Researcher: The target is a bacterial guanylate cyclase domain-containing protein: MTMRVPRTFIFVDLSGFTNYTAAFGDDAAGRVLSAFRTIVRSVASERGVRIAKWLGDGCMCVAVNQRDALEFVLDLEQRAADVCSPLTVRAGLATGHALLFEGDDYIGSAVNMAARLCDHAKGVEVLMPTMHIERLPEGVSAEPYGEVELRGFPGPINVVELTGVPQPVDSDASDLWTRTPFI

The starting minibinder is: SRLRTAARQEMKKILKRYRRTGDSEEYVDRLLSYVRRALKRVRRELGGRERELTALSILRFAFQFAFQAFGEQGGIEAYMALARRIKAIYQ

Computed backbone of the complex, before any changes:
């Protein structure tokens, strides 16, 4: 029996990482990448999102509940701003039914759409198709971004930029402030 | 802090203007002018640890938006020149 399941897919990466590495060298790039991966793991665990793959300077994540995906990505964008300076996160999301292949791979157009939206995004932008929005969590807003043509998809797609600060996770997790910005 | 949030929003607006105009000298001028004013307001309106943390957040945002303006486009020399000027305002 083939099972197709509704999921929200999230692609995130560090905008400008290749140019940062070329300018500042491997040691600096490694420190920023380590900080990125650490904060991604932390926020994913807190928000109930699964990290499906690491993809160099980025990752693919999956959520069963769209609310969790939206809270994850906006929380991550805010907290990465504190630890990955001068780099910022960009992201693309899409919701759709996908085939679970071999228990850990998803096959579906939503996976590709999320990836293409991430590639289209500029730093700090979190993009999602307008028609995919179900219910925005408290503290999260959607602003019209415009129509976007995505490689592999026919015709333009109406897109929103997601903004805001989601509700804190129910724990006393005081934000650790990093003292020295990266240059 | 309210000043932290306002600063991030304003620097984003300054960057969006640069993306439309392509005028890098105007961008540098607007960003530096804003950072000076924002840090002055922080010093005037906040005290103690909140002042220090807010000021460092403003500097961090300025570096981030400067990198988006120049560094992400391969303009590392322009980014570094601007970053040194931002750092000098704090000191």
């Amino acid at each position: 029996m083939t099972m197709r399941v509704p999921r929200t897919f999230i692609f995130v990466d560090l905008s400008g990482f290749t140019n940062y590495t070329a300018a500042f060298g491997d040691d600096a790039a490694g420190r920023v990448l380590s900080a990125f991966r650490t904060i991604v793991r932390s926020v994913a665990s807190e928000r109930g999102v699964r990290i499906a793959k690491w993809l160099g300077d980025g990752c693919m994540c999956v959520a069963v509940n769209q609310r969790d995906a939206l809270e994850f990505v906006l929380d991550l964008e805010q907290r990465a701003a504190d630890v990955c300076s001068p780099l910022t996160v960009r992201a693309g999301l899409a919701t759709g039914h996908a085939l679970l292949f071999e228990g850990d791979d998803y096959i579906g157009s939503a996976v590709n759409m999320a990836a293409r939206l991430c590639d289209h995004a500029k730093g700090v932008e979190v993009l999602m198709p307008t028609m995919h929005i179900e219910r925005l969590p408290e503290g999260v807003s959607a602003e019209p971004y415009g129509e976007v043509e995505l490689r592999g998809f026919p015709g333009p797609i109406n897109v929103v930029e997601l903004t805001g600060v989601p509700q804190p996770v129910d724990s006393d997790a005081s934000d650790l402030w990093t003292r020295t910005p990266f240059i | 802090s309210r000043l932290r949030t306002a600063a991030r929003q304003e620097m984003k607006k300054i960057l969006k203007r640069y993306r439309r105009t392509g005028d890098s000298e105007e961008y540098v001028d607007r960003l530096l002018s804003y950072v000076r004013r924002a840090l002055k307001r922080v010093r005037r309106e906040l005290g103690g640890r909140e002042r220090e943390l807010t000021a460092l957040s403003i500097l961090r945002f300025a570096f981030q938006f400067a990198f988006q303006a120049f560094g992400e486009q391969g303009g590392i020399e322009a980014y570094m020149a601007l970053a040194r000027r931002i750092k000098a305002i704090y000191q």

Modeller: However plausible they look, the structures and binding effects here are all computed, not measured.

Researcher: Does swapping the binder's lysine 87 to isoleucine reduce binding?

Modeller: No, predicted binding holds. Lys87, on helix 4, only grazes the target's Ile183, and isoleucine finds no lasting partner. Binder Arg19 gains a salt bridge to target Glu125 without evident benefit, so the starting design remains the current lead.

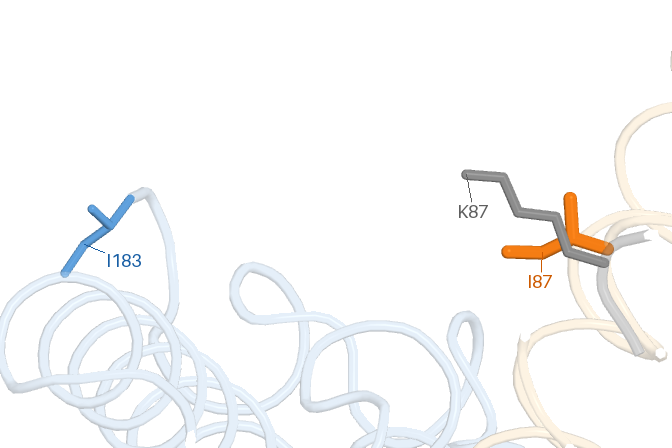
Lysine 87 to isoleucine, with the old side chain gray, the new one orange and target Ile183 blue. Only one of the repeated predictions is pictured each time, with dashes for its possible hydrogen bonds; some don't hold up in repeat predictions, and the text doesn't count them.

Researcher: How does leucine 53 to methionine alter the interaction?

Modeller: It leaves the modelled interaction essentially unaltered. Neither side chain makes steady contact with the target from this helix 3 position. Binder Gln64 and Gln68 pick up hydrogen bonds, but the swap is not kept.

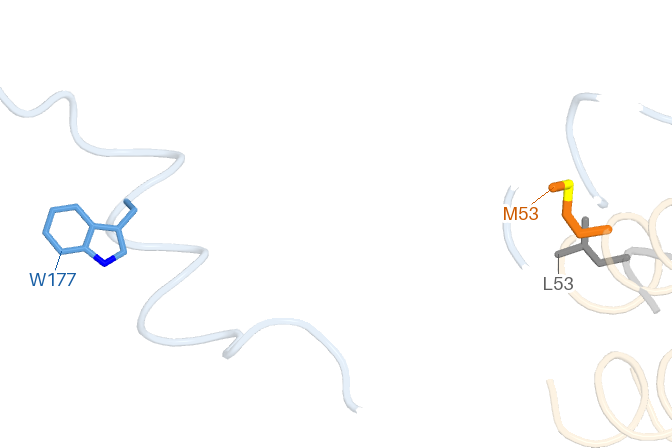
Leucine 53 to methionine, with target Trp177.

Researcher: Is glutamate 72 to alanine bad news for binding?

Modeller: No, good news: predicted binding rises, and this mutant becomes the current lead. Glu72, on helix 3, hydrogen-bonds to target Ser15 and rests against it and Gly16. Alanine keeps only the backbone hydrogen bond to target Asn19, while binder Arg19 gains bonds to target Gly123 and Glu125. Perhaps partly burying a carboxylate costs more than its hydrogen bond repays.

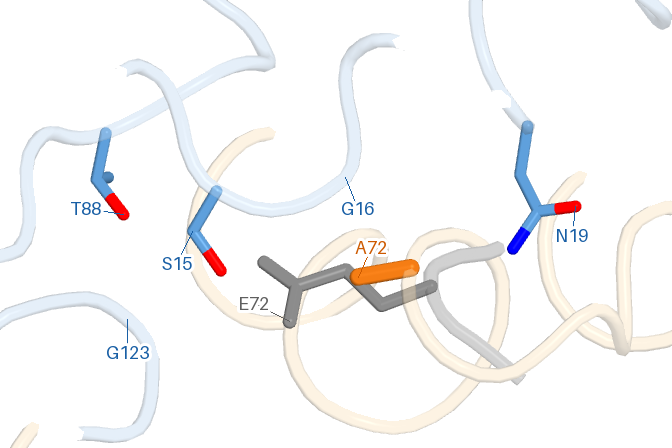
Glutamate 72 to alanine, with target Ser15, Gly16 and Asn19.

Researcher: Is binding diminished in the phenylalanine 61 to valine mutant?

Modeller: No, it is predicted to be enhanced, and the swap is carried forward. Phe61, on helix 3, lies against target Ala81, whereas valine has no steady contact in this mutant. Losing a contact doesn't explain the gain, though the ring may be too bulky there.

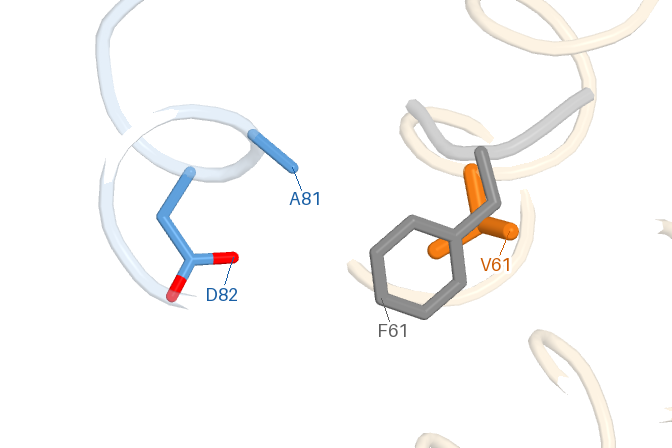
Phenylalanine 61 to valine, with target Ala81 and Asp82.

Researcher: Is the binder worse than the current lead after arginine 60 to asparagine?

Modeller: No, it is expected to bind about the same. Arg60, on helix 3, leans on target Asp82 and Ser85, while the shorter asparagine just brushes Ser85. That packing seems to contribute little, and the current lead stands.

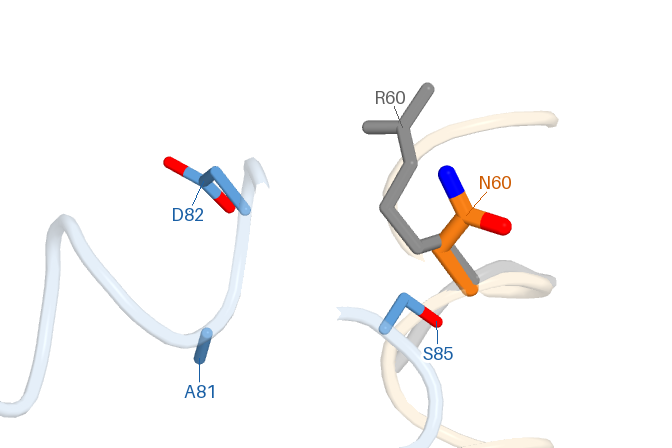
Arginine 60 to asparagine, with target Ala81, Asp82 and Ser85.

Researcher: Does lysine 16 to methionine make it bind better?

Modeller: No, it is predicted to bind worse, so lysine stays. From helix 1, Lys16 forms salt bridges with target Glu143 and Glu161. Methionine merely skims target Val124, Glu125 and Glu161, and a greasy side chain probably suits this acidic patch poorly.

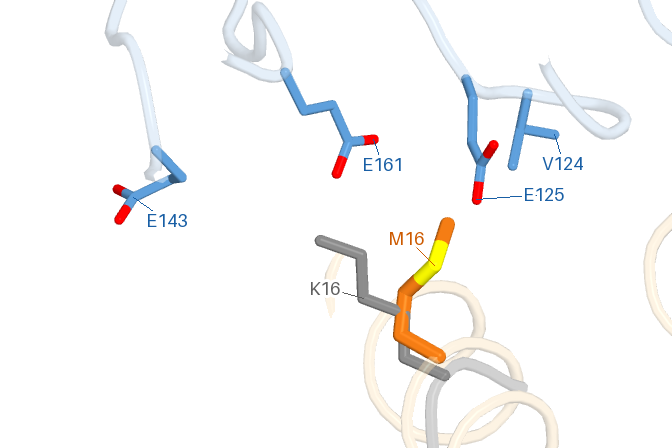
Lysine 16 to methionine, with target Val124, Glu125, Glu143 and Glu161.

Researcher: Does phenylalanine 67 to asparagine reduce binding?

Modeller: Yes, predicted binding falls sharply, and the swap is dropped. Phe67, on helix 3, nestles among target Gly16, Tyr20, Pro86 and Leu87. The mutant cannot be placed reliably on the target, so its contacts are unknown. A small polar amide presumably cannot replace a ring on this largely nonpolar surface.

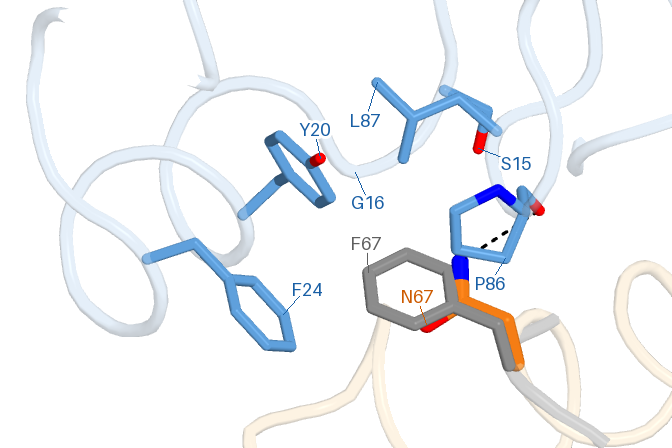
Phenylalanine 67 to asparagine, with target Gly16, Tyr20, Pro86 and Leu87.

Researcher: How do glutamine 73 to leucine and methionine 80 to tyrosine together alter the interaction?

Modeller: The computed interaction is diminished, so neither is kept. Binder position 73, on helix 3, grazes target Asn19 before and after, and position 80, on helix 4, stays against target Phe24. These contacts don't explain the loss, and neither swap can be blamed alone.

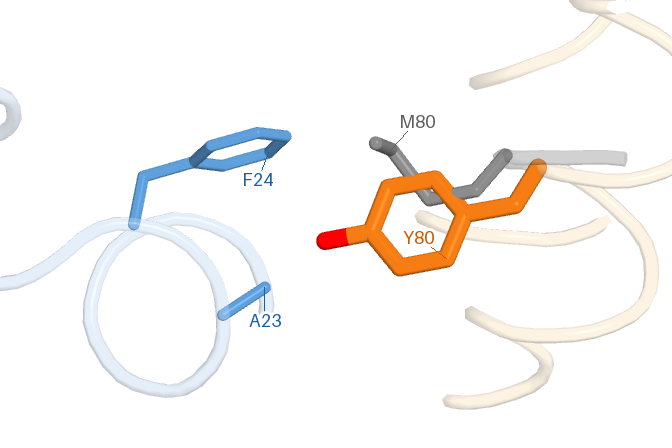
Methionine 80 to tyrosine, with target Ala23 and Phe24.

Researcher: Is glutamine 64 to serine bad news for binding?

Modeller: No, very good news: predicted binding rises greatly, making this the current lead. Both side chains hydrogen-bond from helix 3 to the backbone of target Ala81 and touch Ala81 and Pro86. Serine gives up packing against target Ser85 and Thr88 but adds a hydrogen bond to Ser85.

Its small size may let the helix settle more snugly. In keeping with that, binder Val61 now meets target Ala81, and binder Arg60 forms a salt bridge with target Asp82.

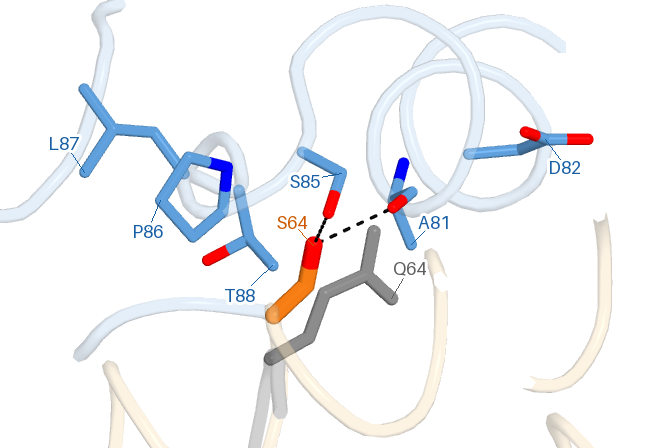
Glutamine 64 to serine, with target Ala81, Ser85, Pro86 and Thr88.

Researcher: Is binding diminished in the arginine 60 to lysine mutant?

Modeller: No, it is undiminished in the prediction. Lysine retains the packing against target Asp82 and Ser85 and the backbone hydrogen bond to Ser85, but loses the salt bridge to Asp82. That bridge looks dispensable, though with nothing gained, arginine stays.

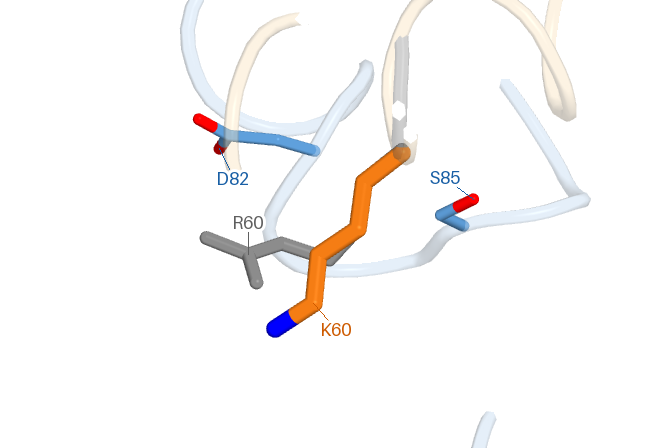
Arginine 60 to lysine, with target Asp82 and Ser85.

Researcher: Is the binder worse than the current lead after phenylalanine 67 to aspartate?

Modeller: Yes, it is expected to bind far worse, and phenylalanine is retained. As with asparagine, no trustworthy bound arrangement emerges. The likely shared cause is losing the ring that covers target Gly16, Tyr20, Pro86 and Leu87, since the neutral and charged replacements both fare badly.

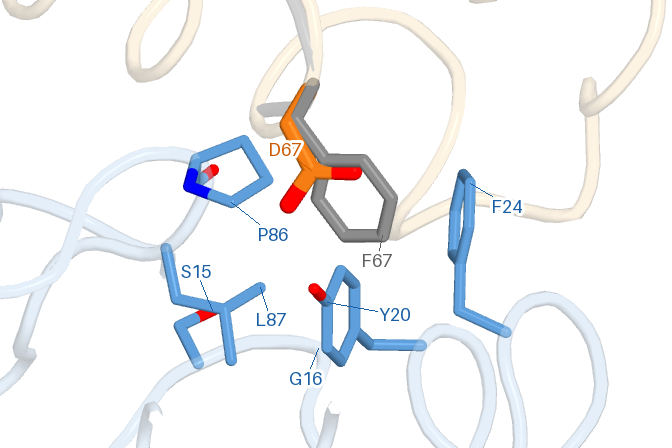
Phenylalanine 67 to aspartate, laid onto the earlier design's pose, with target Gly16, Tyr20, Pro86 and Leu87.

Researcher: Does serine 57 to arginine make it bind better?

Modeller: No, modelled binding stays about the same. Ser57, on helix 3, hydrogen-bonds to target Asp82. Arginine lies against that residue instead, and binder Arg60 loses its salt bridge there. The extra positive charge apparently buys nothing, so the current lead is unchanged.

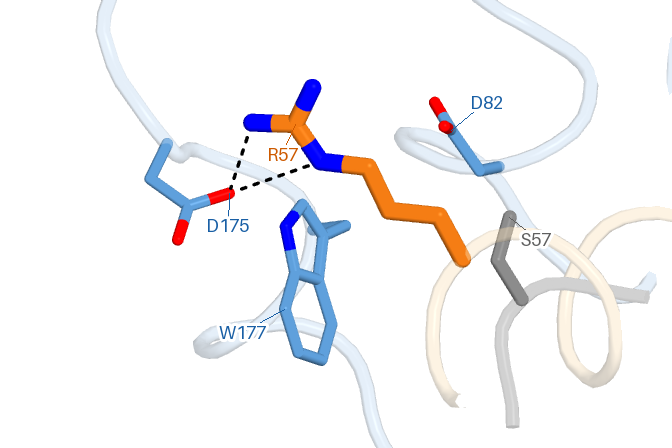
Serine 57 to arginine, with target Asp82, Asp175 and Trp177.

Researcher: Does lysine 16 to glutamine reduce binding?

Modeller: No, predicted binding holds, though the swap is not adopted. The salt bridges to target Glu143 and Glu161 give way to a faint contact with Glu161. Losing them therefore may not be what hurts the methionine mutant. Polarity could matter more than charge here, although the two swaps start from different leads.

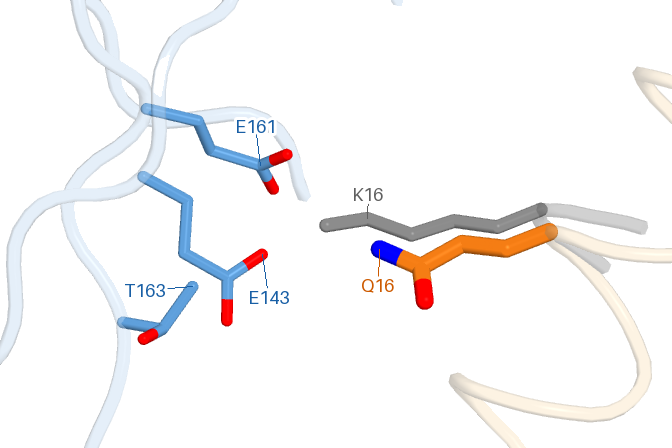
Lysine 16 to glutamine, with target Glu143, Glu161 and Thr163.

Researcher: How do arginine 8 to phenylalanine and phenylalanine 63 to leucine together alter the interaction?

Modeller: The predicted interaction is enhanced, and both enter the current lead. On helix 1, Arg8 forms a salt bridge with target Glu77 and touches Gln78, whereas Phe8 spreads across target Glu77, Gln78, Ala81 and Val124. Binder Thr5 gains a hydrogen bond to target Gln78, and binder Tyr79 reaches target Pro86, while binder Lys12 leaves target Val124.

Position 63, on helix 3, only skims target Ser85 and Pro86 either way. The new ring's broader packing is a plausible cause, but neither swap appears alone, so the credit cannot be assigned.

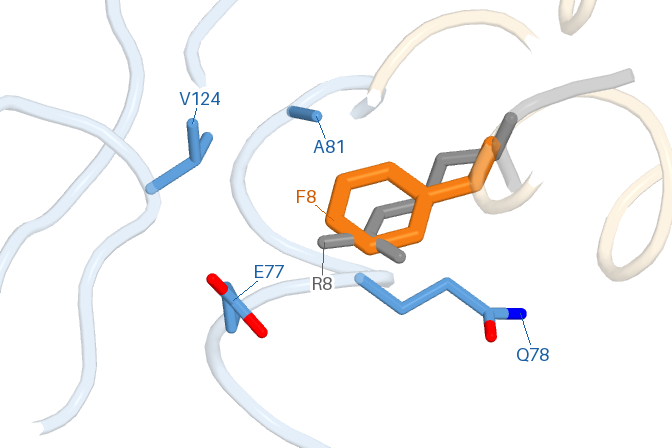
Arginine 8 to phenylalanine, with target Glu77, Gln78, Ala81 and Val124.

Researcher: Is serine 64 to tryptophan, paired with glutamine 68 to asparagine, bad news for binding?

Modeller: Yes, predicted binding suffers badly, and both are discarded. Trp64 touches a wider area, including target Ala80, Leu87, Val89 and Val124, but lacks serine's hydrogen bonds. Further along helix 3, Asn68 keeps the hydrogen bond to target Thr88 and trades the one to Ser15 for one to the backbone of Gly123.

Binder Thr5 loses target Gln78, and binder Phe8 loses target Val124. Tryptophan's bulk may shift the binder, though the asparagine could share the blame.

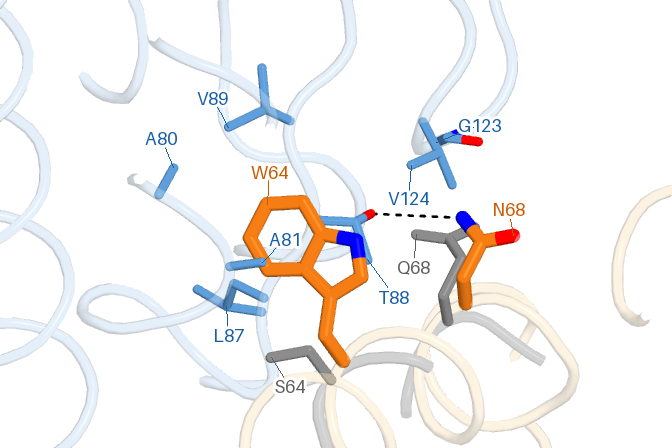
Serine 64 to tryptophan and glutamine 68 to asparagine, with target Ala81, Thr88, Gly123 and Val124.

Researcher: Which design comes out best overall?

Modeller: The one combining glutamate 72 to alanine, phenylalanine 61 to valine, glutamine 64 to serine, arginine 8 to phenylalanine and phenylalanine 63 to leucine. It is predicted to bind far better than the start, with a confidently modelled interface.

Its sequence is: SRLRTAAFQEMKKILKRYRRTGDSEEYVDRLLSYVRRALKRVRRELGGRERELTALSILRVALSFAFQAFGAQGGIEAYMALARRIKAIYQ

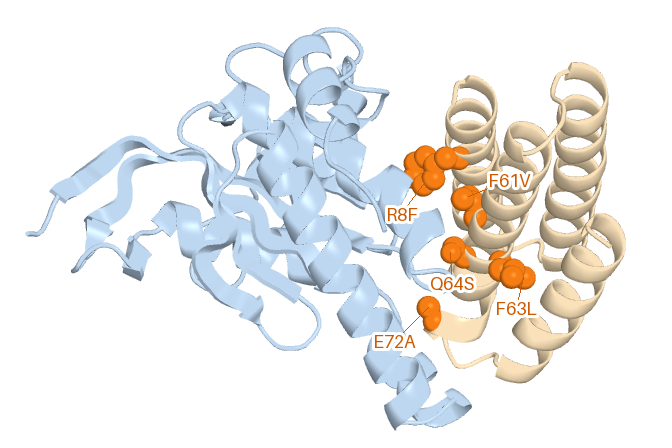
The final complex, with the target pale blue, the binder pale orange and side chains that differ from the start as orange spheres.

Researcher: What does this target want from a binder?

Modeller: On the binder's helix 3, the predictions favor a ring at 67 against target Tyr20, Pro86 and Leu87, with small side chains nearby: valine at 61, alanine at 72, and serine at 64 hydrogen-bonding to target Ala81 and Ser85. On helix 1, they favor a polar residue at 16, facing the target's glutamates, and phenylalanine at 8, at least alongside leucine at 63.

Binder positions 53, 57, 60 and 87 tolerate the swaps tried. The predictions argue against small polar or acidic residues at 67, methionine at 16, leucine at 73 paired with tyrosine at 80, and tryptophan at 64 paired with asparagine at 68.